Designing a minibinder against a bacterial VOC domain protein

An arginine stands out at this site, a long, positively charged side chain on a strand beside a patch of hydrophobic residues. It belongs to the target, a bacterial VOC domain-containing protein, and facing it is an 85-residue minibinder. All structures and binding effects here are predicted by computation, and none is measured in a laboratory.

Target sequence: MRMNFQHLGLTVAEESDIREFYQDILKMDIQREFTLNRRQARQIFNEDRDIKIVVGTIGDLSVELFMADEKCKTVCEHVCISVADRQAVIDACQANNFPITIIERKPFDIVFIRDKTGNLFEIKEEE

Starting binder: GLDTPGEMEAFIQRVAARVKREFPDISDRDAYFIGEMILYVFRNHDNREPTKLRYIFNGKAYHFLLRRDKNGEPQIKMRMEILPQ

Predicted starting complex, target first:
Amino acid sequence: MRMNFQHLGLTVAEESDIREFYQDILKMDIQREFTLNRRQARQIFNEDRDIKIVVGTIGDLSVELFMADEKCKTVCEHVCISVADRQAVIDACQANNFPITIIERKPFDIVFIRDKTGNLFEIKEEE
Amino acid sequence: GLDTPGEMEAFIQRVAARVKREFPDISDRDAYFIGEMILYVFRNHDNREPTKLRYIFNGKAYHFLLRRDKNGEPQIKMRMEILPQ
Repeated sequence: MRMNFQHLGLTVAEESDIREFYQDILKMDIQREFTLNRRQARQIFNEDRDIKIVVGTIGDLSVELFMADEKCKTVCEHVCISVADRQAVIDACQANNFPITIIERKPFDIVFIRDKTGNLFEIKEEE
Repeated sequence: GLDTPGEMEAFIQRVAARVKREFPDISDRDAYFIGEMILYVFRNHDNREPTKLRYIFNGKAYHFLLRRDKNGEPQIKMRMEILPQ
């Protein structure tokens, strides 16, 4: 039996993060958006509201951003992405005012960034 | 301990409260995020050697020195610097 990855779903509480974080920093290519109505949202996600969904890709990764008033708490769940120039990502987050956490460790520091909702990404340098 | 969801949330809230007392201008959101990252360190490292953590947001860098004492209790030192424009 083979399992195939289809997409990553993330909750986003700040509309401005779509452009400022996902498009500008993570280079998300937005392909479409749609709304699940209240009935569909209740059936699929047990949510009693319309849900706006933004769909696209980050590199080869298919991503769905679910708009919500707040994210359900999870502790330190994150996505790890490798990039050609990690410092450029750090600099962009600093310049555009997104949180950065750096944990000093040998041989390489651990770097996390967050959108304004708190979605956590670990950023590694490509080897 | 830091093994159950209740223990982890209580730790995050205690750290966030201390961060807000030390740096009164920090938002509740950022204090909570700092608490989460500090919890991550204490859960994922042995912490016999001190670990340095920086949280950078809004032109400020919050610096933390993290270690466990001889009784295994988390110890946190913190300071903030305003970054050059």

The arginine is target R114, and it begins in a salt bridge with binder E36. The binder's second helix covers the neighbouring patch, while its first strand pairs with the target's backbone from I100 to E104. Each candidate adds mutations to the working design, the best binder so far, and is compared with it.

Candidate 1. Y32->T with L39->Q is expected to weaken the complex. Both lie in the second helix. Y32 rests against target K73, whereas the shorter threonine finds no lasting partner, which may explain the decline. Position 39 only shifts from grazing target V75 to grazing C76.

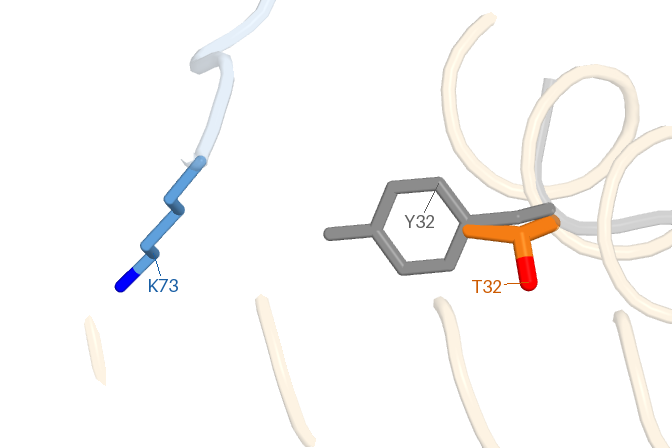
Y32->T beside target K73, with the old side chain gray, the new one orange and target residues blue. Dashes in these pictures mark polar contacts in a single prediction; the text counts only contacts that most of the models share.

Candidate 2. Incorporating Y32->R and K52->L is predicted to reduce affinity sharply. No reliable bound structure emerges, so the new contacts are unknown. Arginine would put a positive charge beside target K73, a plausible source of repulsion. The change at strand position 52, opposite target E104, cannot be judged separately.

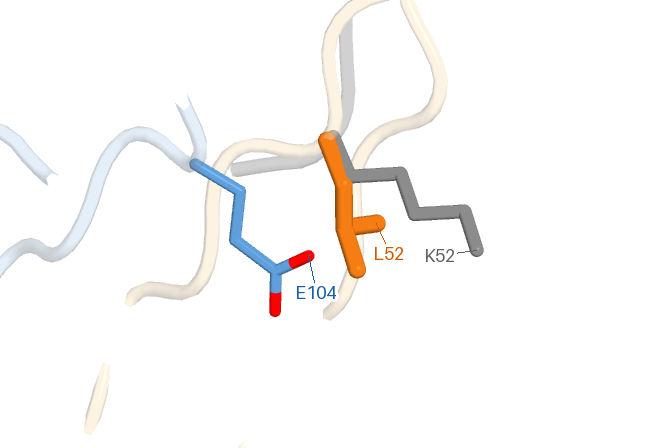
K52->L beside target E104.

Candidate 3. If R29->Q and Y40->M are introduced, modelled binding weakens. In the second helix, R29 hydrogen-bonds to the backbone of target K116, a link glutamine loses. Y40 spans target C76, I103 and F112, while methionine holds only F112. A broad ring seems to cover this patch better than a flexible chain.

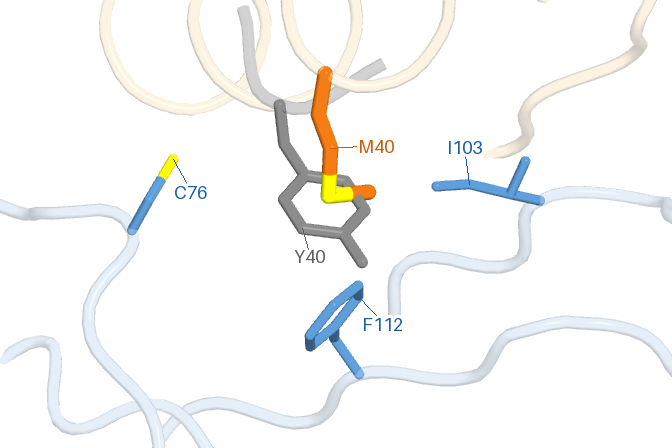
Y40->M with target C76, I103 and F112.

Candidate 4. The combination of I12->T, Y32->T, L53->E and L83->Q is expected to weaken binding greatly. The complex cannot be modelled with confidence. I12, in the first helix, normally touches target V75, and strand residue L53 lies on target T101 and I103. Burying a charge at 53 is probably costly, though the other mutations may contribute.

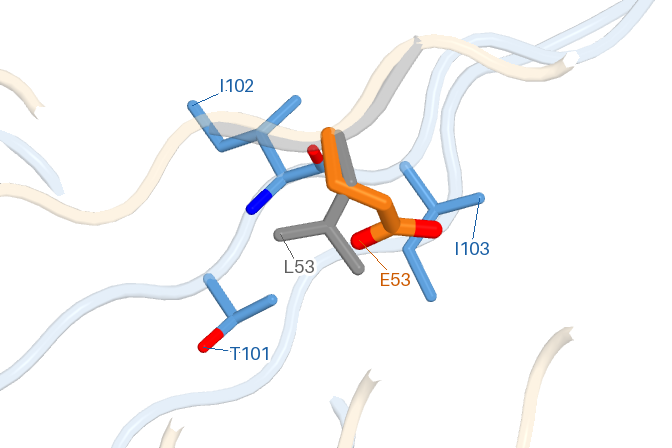
L53->E, laid onto the earlier design's pose, with target T101, I102 and I103.

Candidate 5. The variant with E9->D, R29->Q, E36->K and Y40->F is predicted to bind worse and is dropped. K36 gives up the salt bridge to target R114 and leans on V75. F40 retains only target I103, Q29 loses the bond to target K116, and D9 makes no stable contact. The binder shifts so that its D30 pairs with R114, apparently without making up the losses.

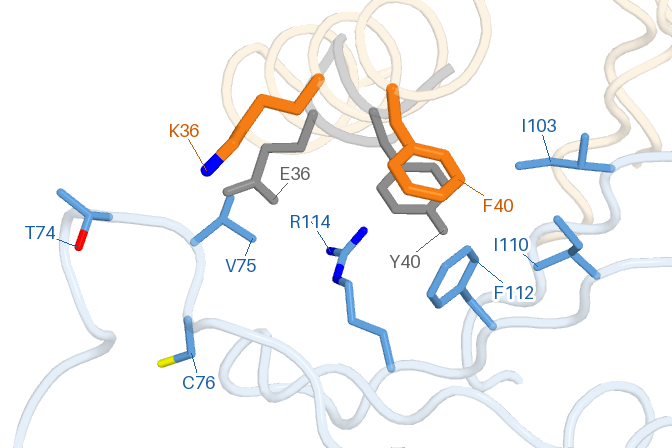
Y40->F and E36->K with target residues including V75, I103 and R114.

Candidate 6. For K52->E with N58->Q, predicted binding is lower. Position 52 keeps its backbone pairing with target E104, but the two acidic side chains now sit close and probably repel. In the loop after the strand, Q58 touches target N97 without the hydrogen bond that N58 makes.

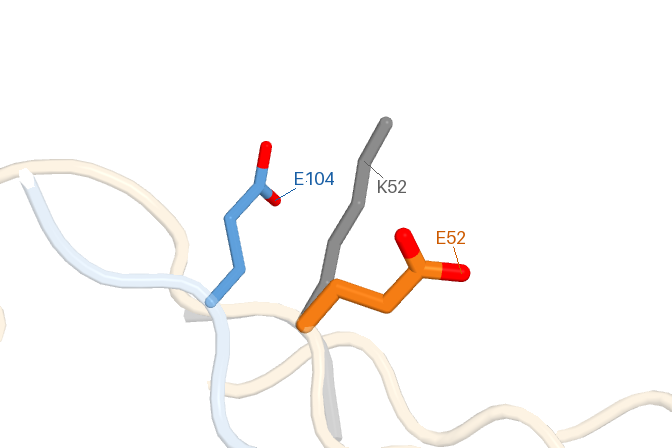
K52->E beside target E104.

Candidate 7. L53->K with G59->S is expected to weaken the complex severely. No dependable binding geometry is found. Loop residue G59 only brushes target N97, so the likelier cause is the charge placed against target T101 and I103. Either sign of charge at 53 has now accompanied a large loss, though neither is tested alone.

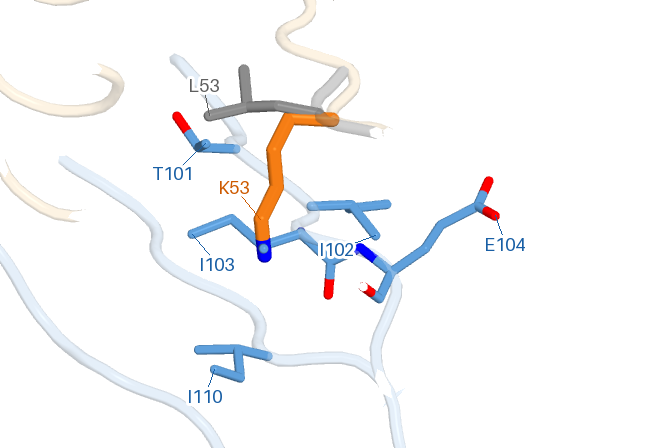
L53->K, laid onto the earlier design's pose, with target residues including T101 and I103.

Candidate 8. Incorporating I12->Y and Y32->E leaves predicted affinity about the same. E32 replaces the ring's contact with a salt bridge to target K73, while Y12 leaves target V75 for K73. A gain and a loss may cancel here. The starting binder remains the working design.

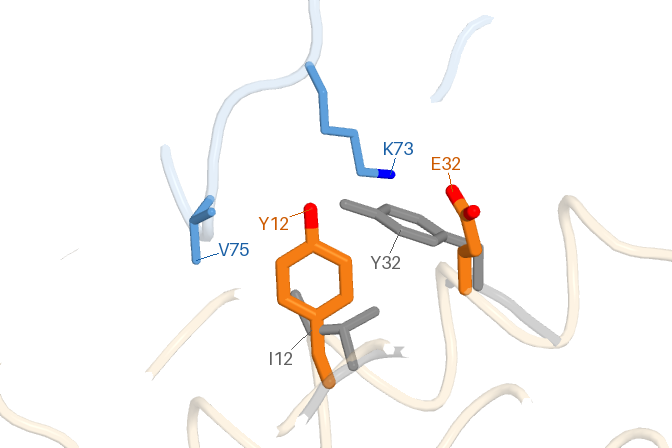
I12->Y and Y32->E with target K73 and V75.

Candidate 9. If F33->N and R54->V are introduced, computed binding improves. In the second helix, N33 stays against target R114 but loses the phenylalanine's contact with G118. A small polar residue may suit the charged arginine better. V54 preserves the backbone pairing and packing with target I102, and valine generally favors strands. The contacts do not settle which mutation helps, and both enter the working design.

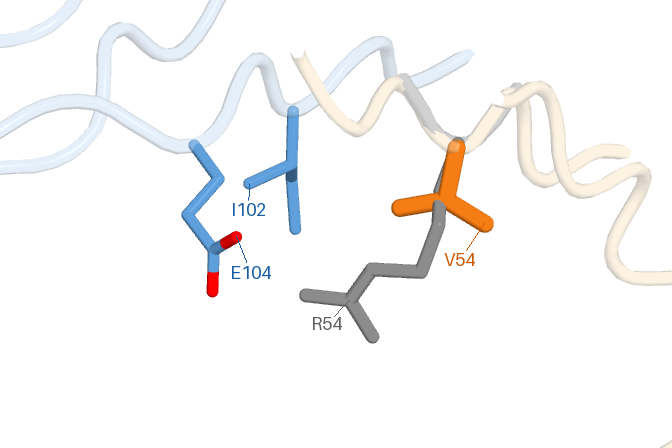
R54->V with target I102 and E104.

Candidate 10. The set E36->Q, V41->A, Y55->L and F57->M is expected to weaken binding drastically. The model cannot place the binder reliably. In the working design, E36 engages both R114 and the C76 backbone of the target, V41 meets target I103, and the strand's Y55 and F57 lie against target P99. Removing that charge while trimming these side chains probably costs too much at once.

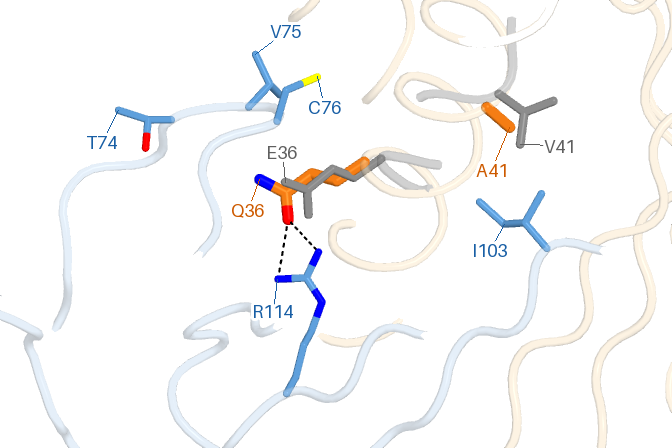
E36->Q and V41->A with target residues including C76, I103 and R114.

Candidate 11. The variant with Y32->D, H45->W, K52->L and I56->Y is predicted to bind better and is kept. D32 forms a salt bridge with target K73. In the loop after the second helix, the large W45 ring settles on target R105 and I110, which histidine hardly reaches. L52 maintains the contacts with target E104. Y56 keeps its strand pairing with target I100 and trades contact with Q94 for I102. All four mutations join the working design, with no way to divide the credit.

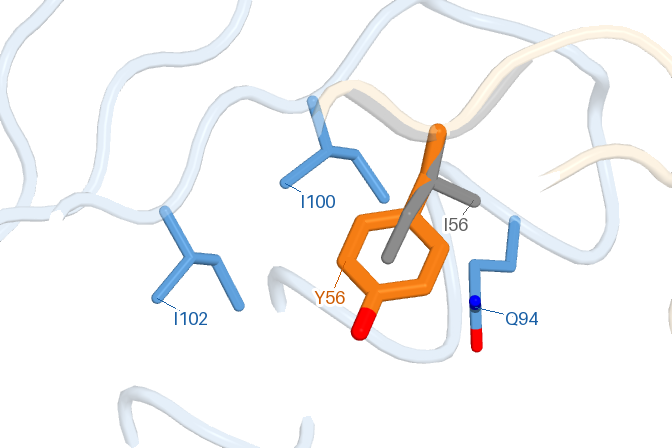
I56->Y with target Q94, I100 and I102.

Candidate 12. For E36->R with F57->E, predicted binding is much lower. R36 reaches the backbone of target T74 but abandons R114 and C76, consistent with repulsion between arginines. E57 loses the ring's hold on target N97, F98 and P99. Binder I12 also comes away from target V75.

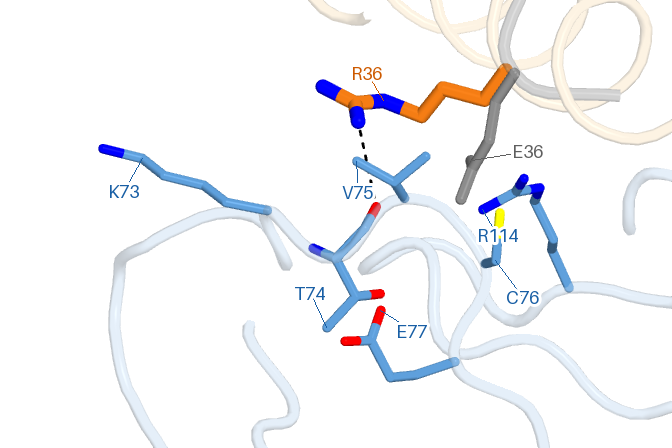
E36->R with target residues including T74, C76 and R114.

Candidate 13. Together, Y40->E, T51->Q, L52->A and L53->M are expected to weaken the complex greatly. Along the strand, A52 and M53 keep their partners, and Q51 adds hydrogen bonds to target E104 and R105. E40, however, scarcely meets the patch around target F112 and loses I103. Exchanging a ring for a charge on this hydrophobic surface is the likeliest explanation.

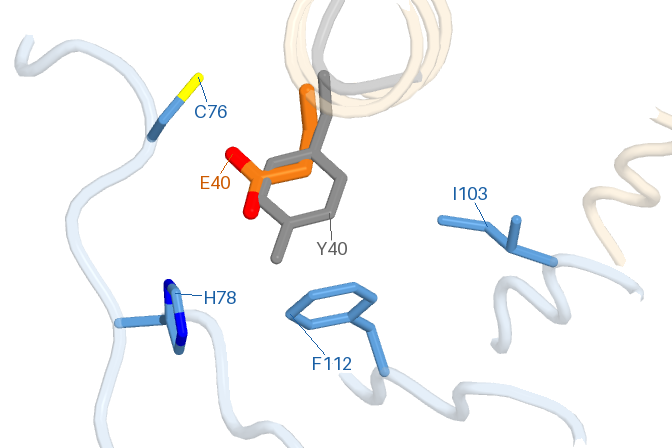
Y40->E with target C76, H78, I103 and F112.

Candidate 14. Incorporating R29->Y, W45->E, L52->H and Y56->F is predicted to reduce affinity steeply. Y29 trades target K116 for P99 and the D115 backbone. E45 forms a salt bridge with target R105 but leaves I110. H52 adds a hydrogen bond to target E104, and F56 keeps the tyrosine's contacts. Lost tryptophan packing may matter, but the contacts do not explain so large a fall.

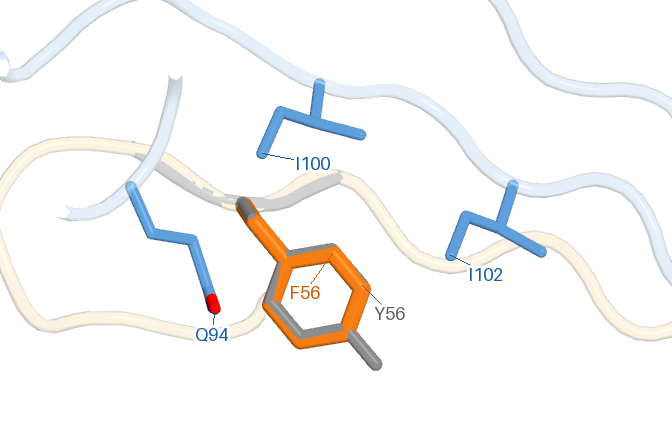
Y56->F with target Q94, I100 and I102.

Candidate 15. If D32->E, E36->Q, T51->G and Y56->D are introduced, modelled binding weakens sharply. E32 still pairs with target K73, and G51 loses only a marginal contact. Q36 hydrogen-bonds to target R114 and the K73 backbone, but lacks the salt bridge. D56 bonds to target Q94 yet no longer covers I100 and I102, and binder I12 leaves target V75. The new hydrogen bonds seem poor substitutes for charge pairing and hydrophobic cover.

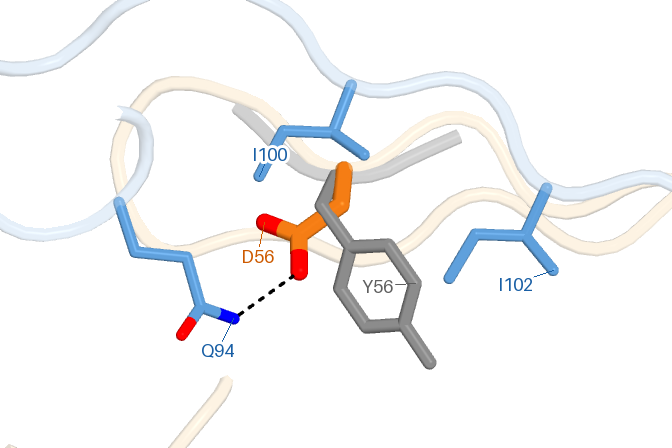
Y56->D with target Q94, I100 and I102.

Candidate 16. I12->L with N33->H is expected to weaken binding. Leucine touches target V75 as isoleucine does. In the current working design N33 hydrogen-bonds to target R114, whereas histidine merely rests against it. That missing bond is a reasonable suspect.

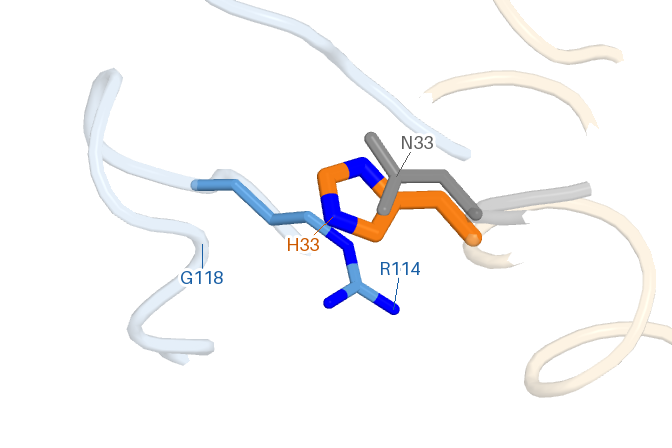
N33->H with target R114 and G118.

Candidate 17. The variant with E36->Q, Y55->F, F57->Y and L83->K is predicted to bind far worse and is dropped. The exchanged rings keep their partners around target P99, and K83 loses only a faint contact with target Q94. Q36 still touches target C76 but forfeits both the hydrogen bond there and the R114 salt bridge, while binder I12 slips off target V75. The evidence again points toward position 36.

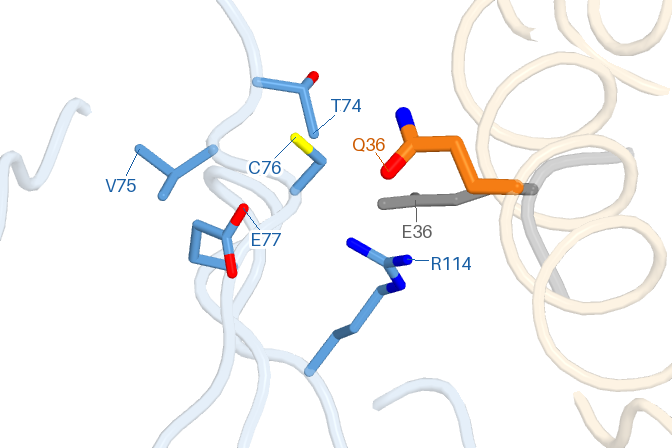
E36->Q with target residues including V75, C76 and R114.

Candidate 18. For L52->K with V54->R, predicted binding is roughly steady. Both restore starting residues and preserve the strand pairing. R54 adds packing on target I102 and a salt bridge with E104, with no clear benefit. These positions seem to work mainly through their backbones, and the working design stands.

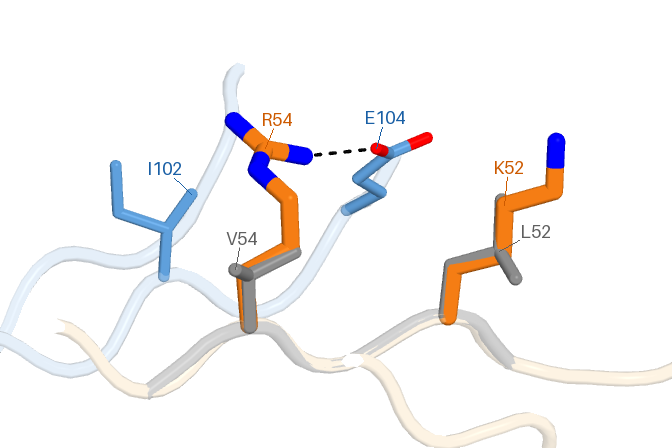
V54->R and L52->K with target I102 and E104.

The best design overall is candidate 11, which carries Y32->D, F33->N, H45->W, K52->L, R54->V and I56->Y. Its interface is modelled with confidence, and it is predicted to bind far better than the starting binder.

Final binder: GLDTPGEMEAFIQRVAARVKREFPDISDRDADNIGEMILYVFRNWDNREPTLLVYYFNGKAYHFLLRRDKNGEPQIKMRMEILPQ

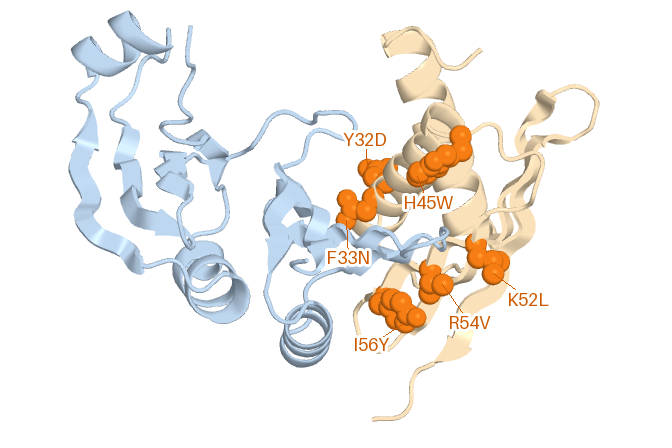
The whole final complex, with the target pale blue, the binder pale orange and side chains that differ from the start as orange spheres.

Because every candidate combines mutations, the preferences of single positions remain inferences. On the binder's second helix, the predictions favor glutamate at 36 and asparagine at 33 facing target R114, an acid at 32 facing target K73, and arginine at 29 reaching the backbone of target K116. They favor hydrophobic cover beside these polar contacts: binder M37, Y40, V41 and L53 over target T101, I103 and F112, I12 on target V75, and W45 on target R105 and I110.

Along the strand, the predictions favor unbroken backbone pairing from binder positions 52, 54 and 56 to target E104, I102 and I100. Aromatic rings suit 55 to 57, and N58 bonds to target N97. Positions 52 and 54 accept either the hydrophobic or the basic pair tried. The changes to avoid, by these predictions, are removing or reversing the charge at 36, placing a positive charge at 32, introducing a charge at 40 or 53, and putting an acid at 45, 52, 56 or 57.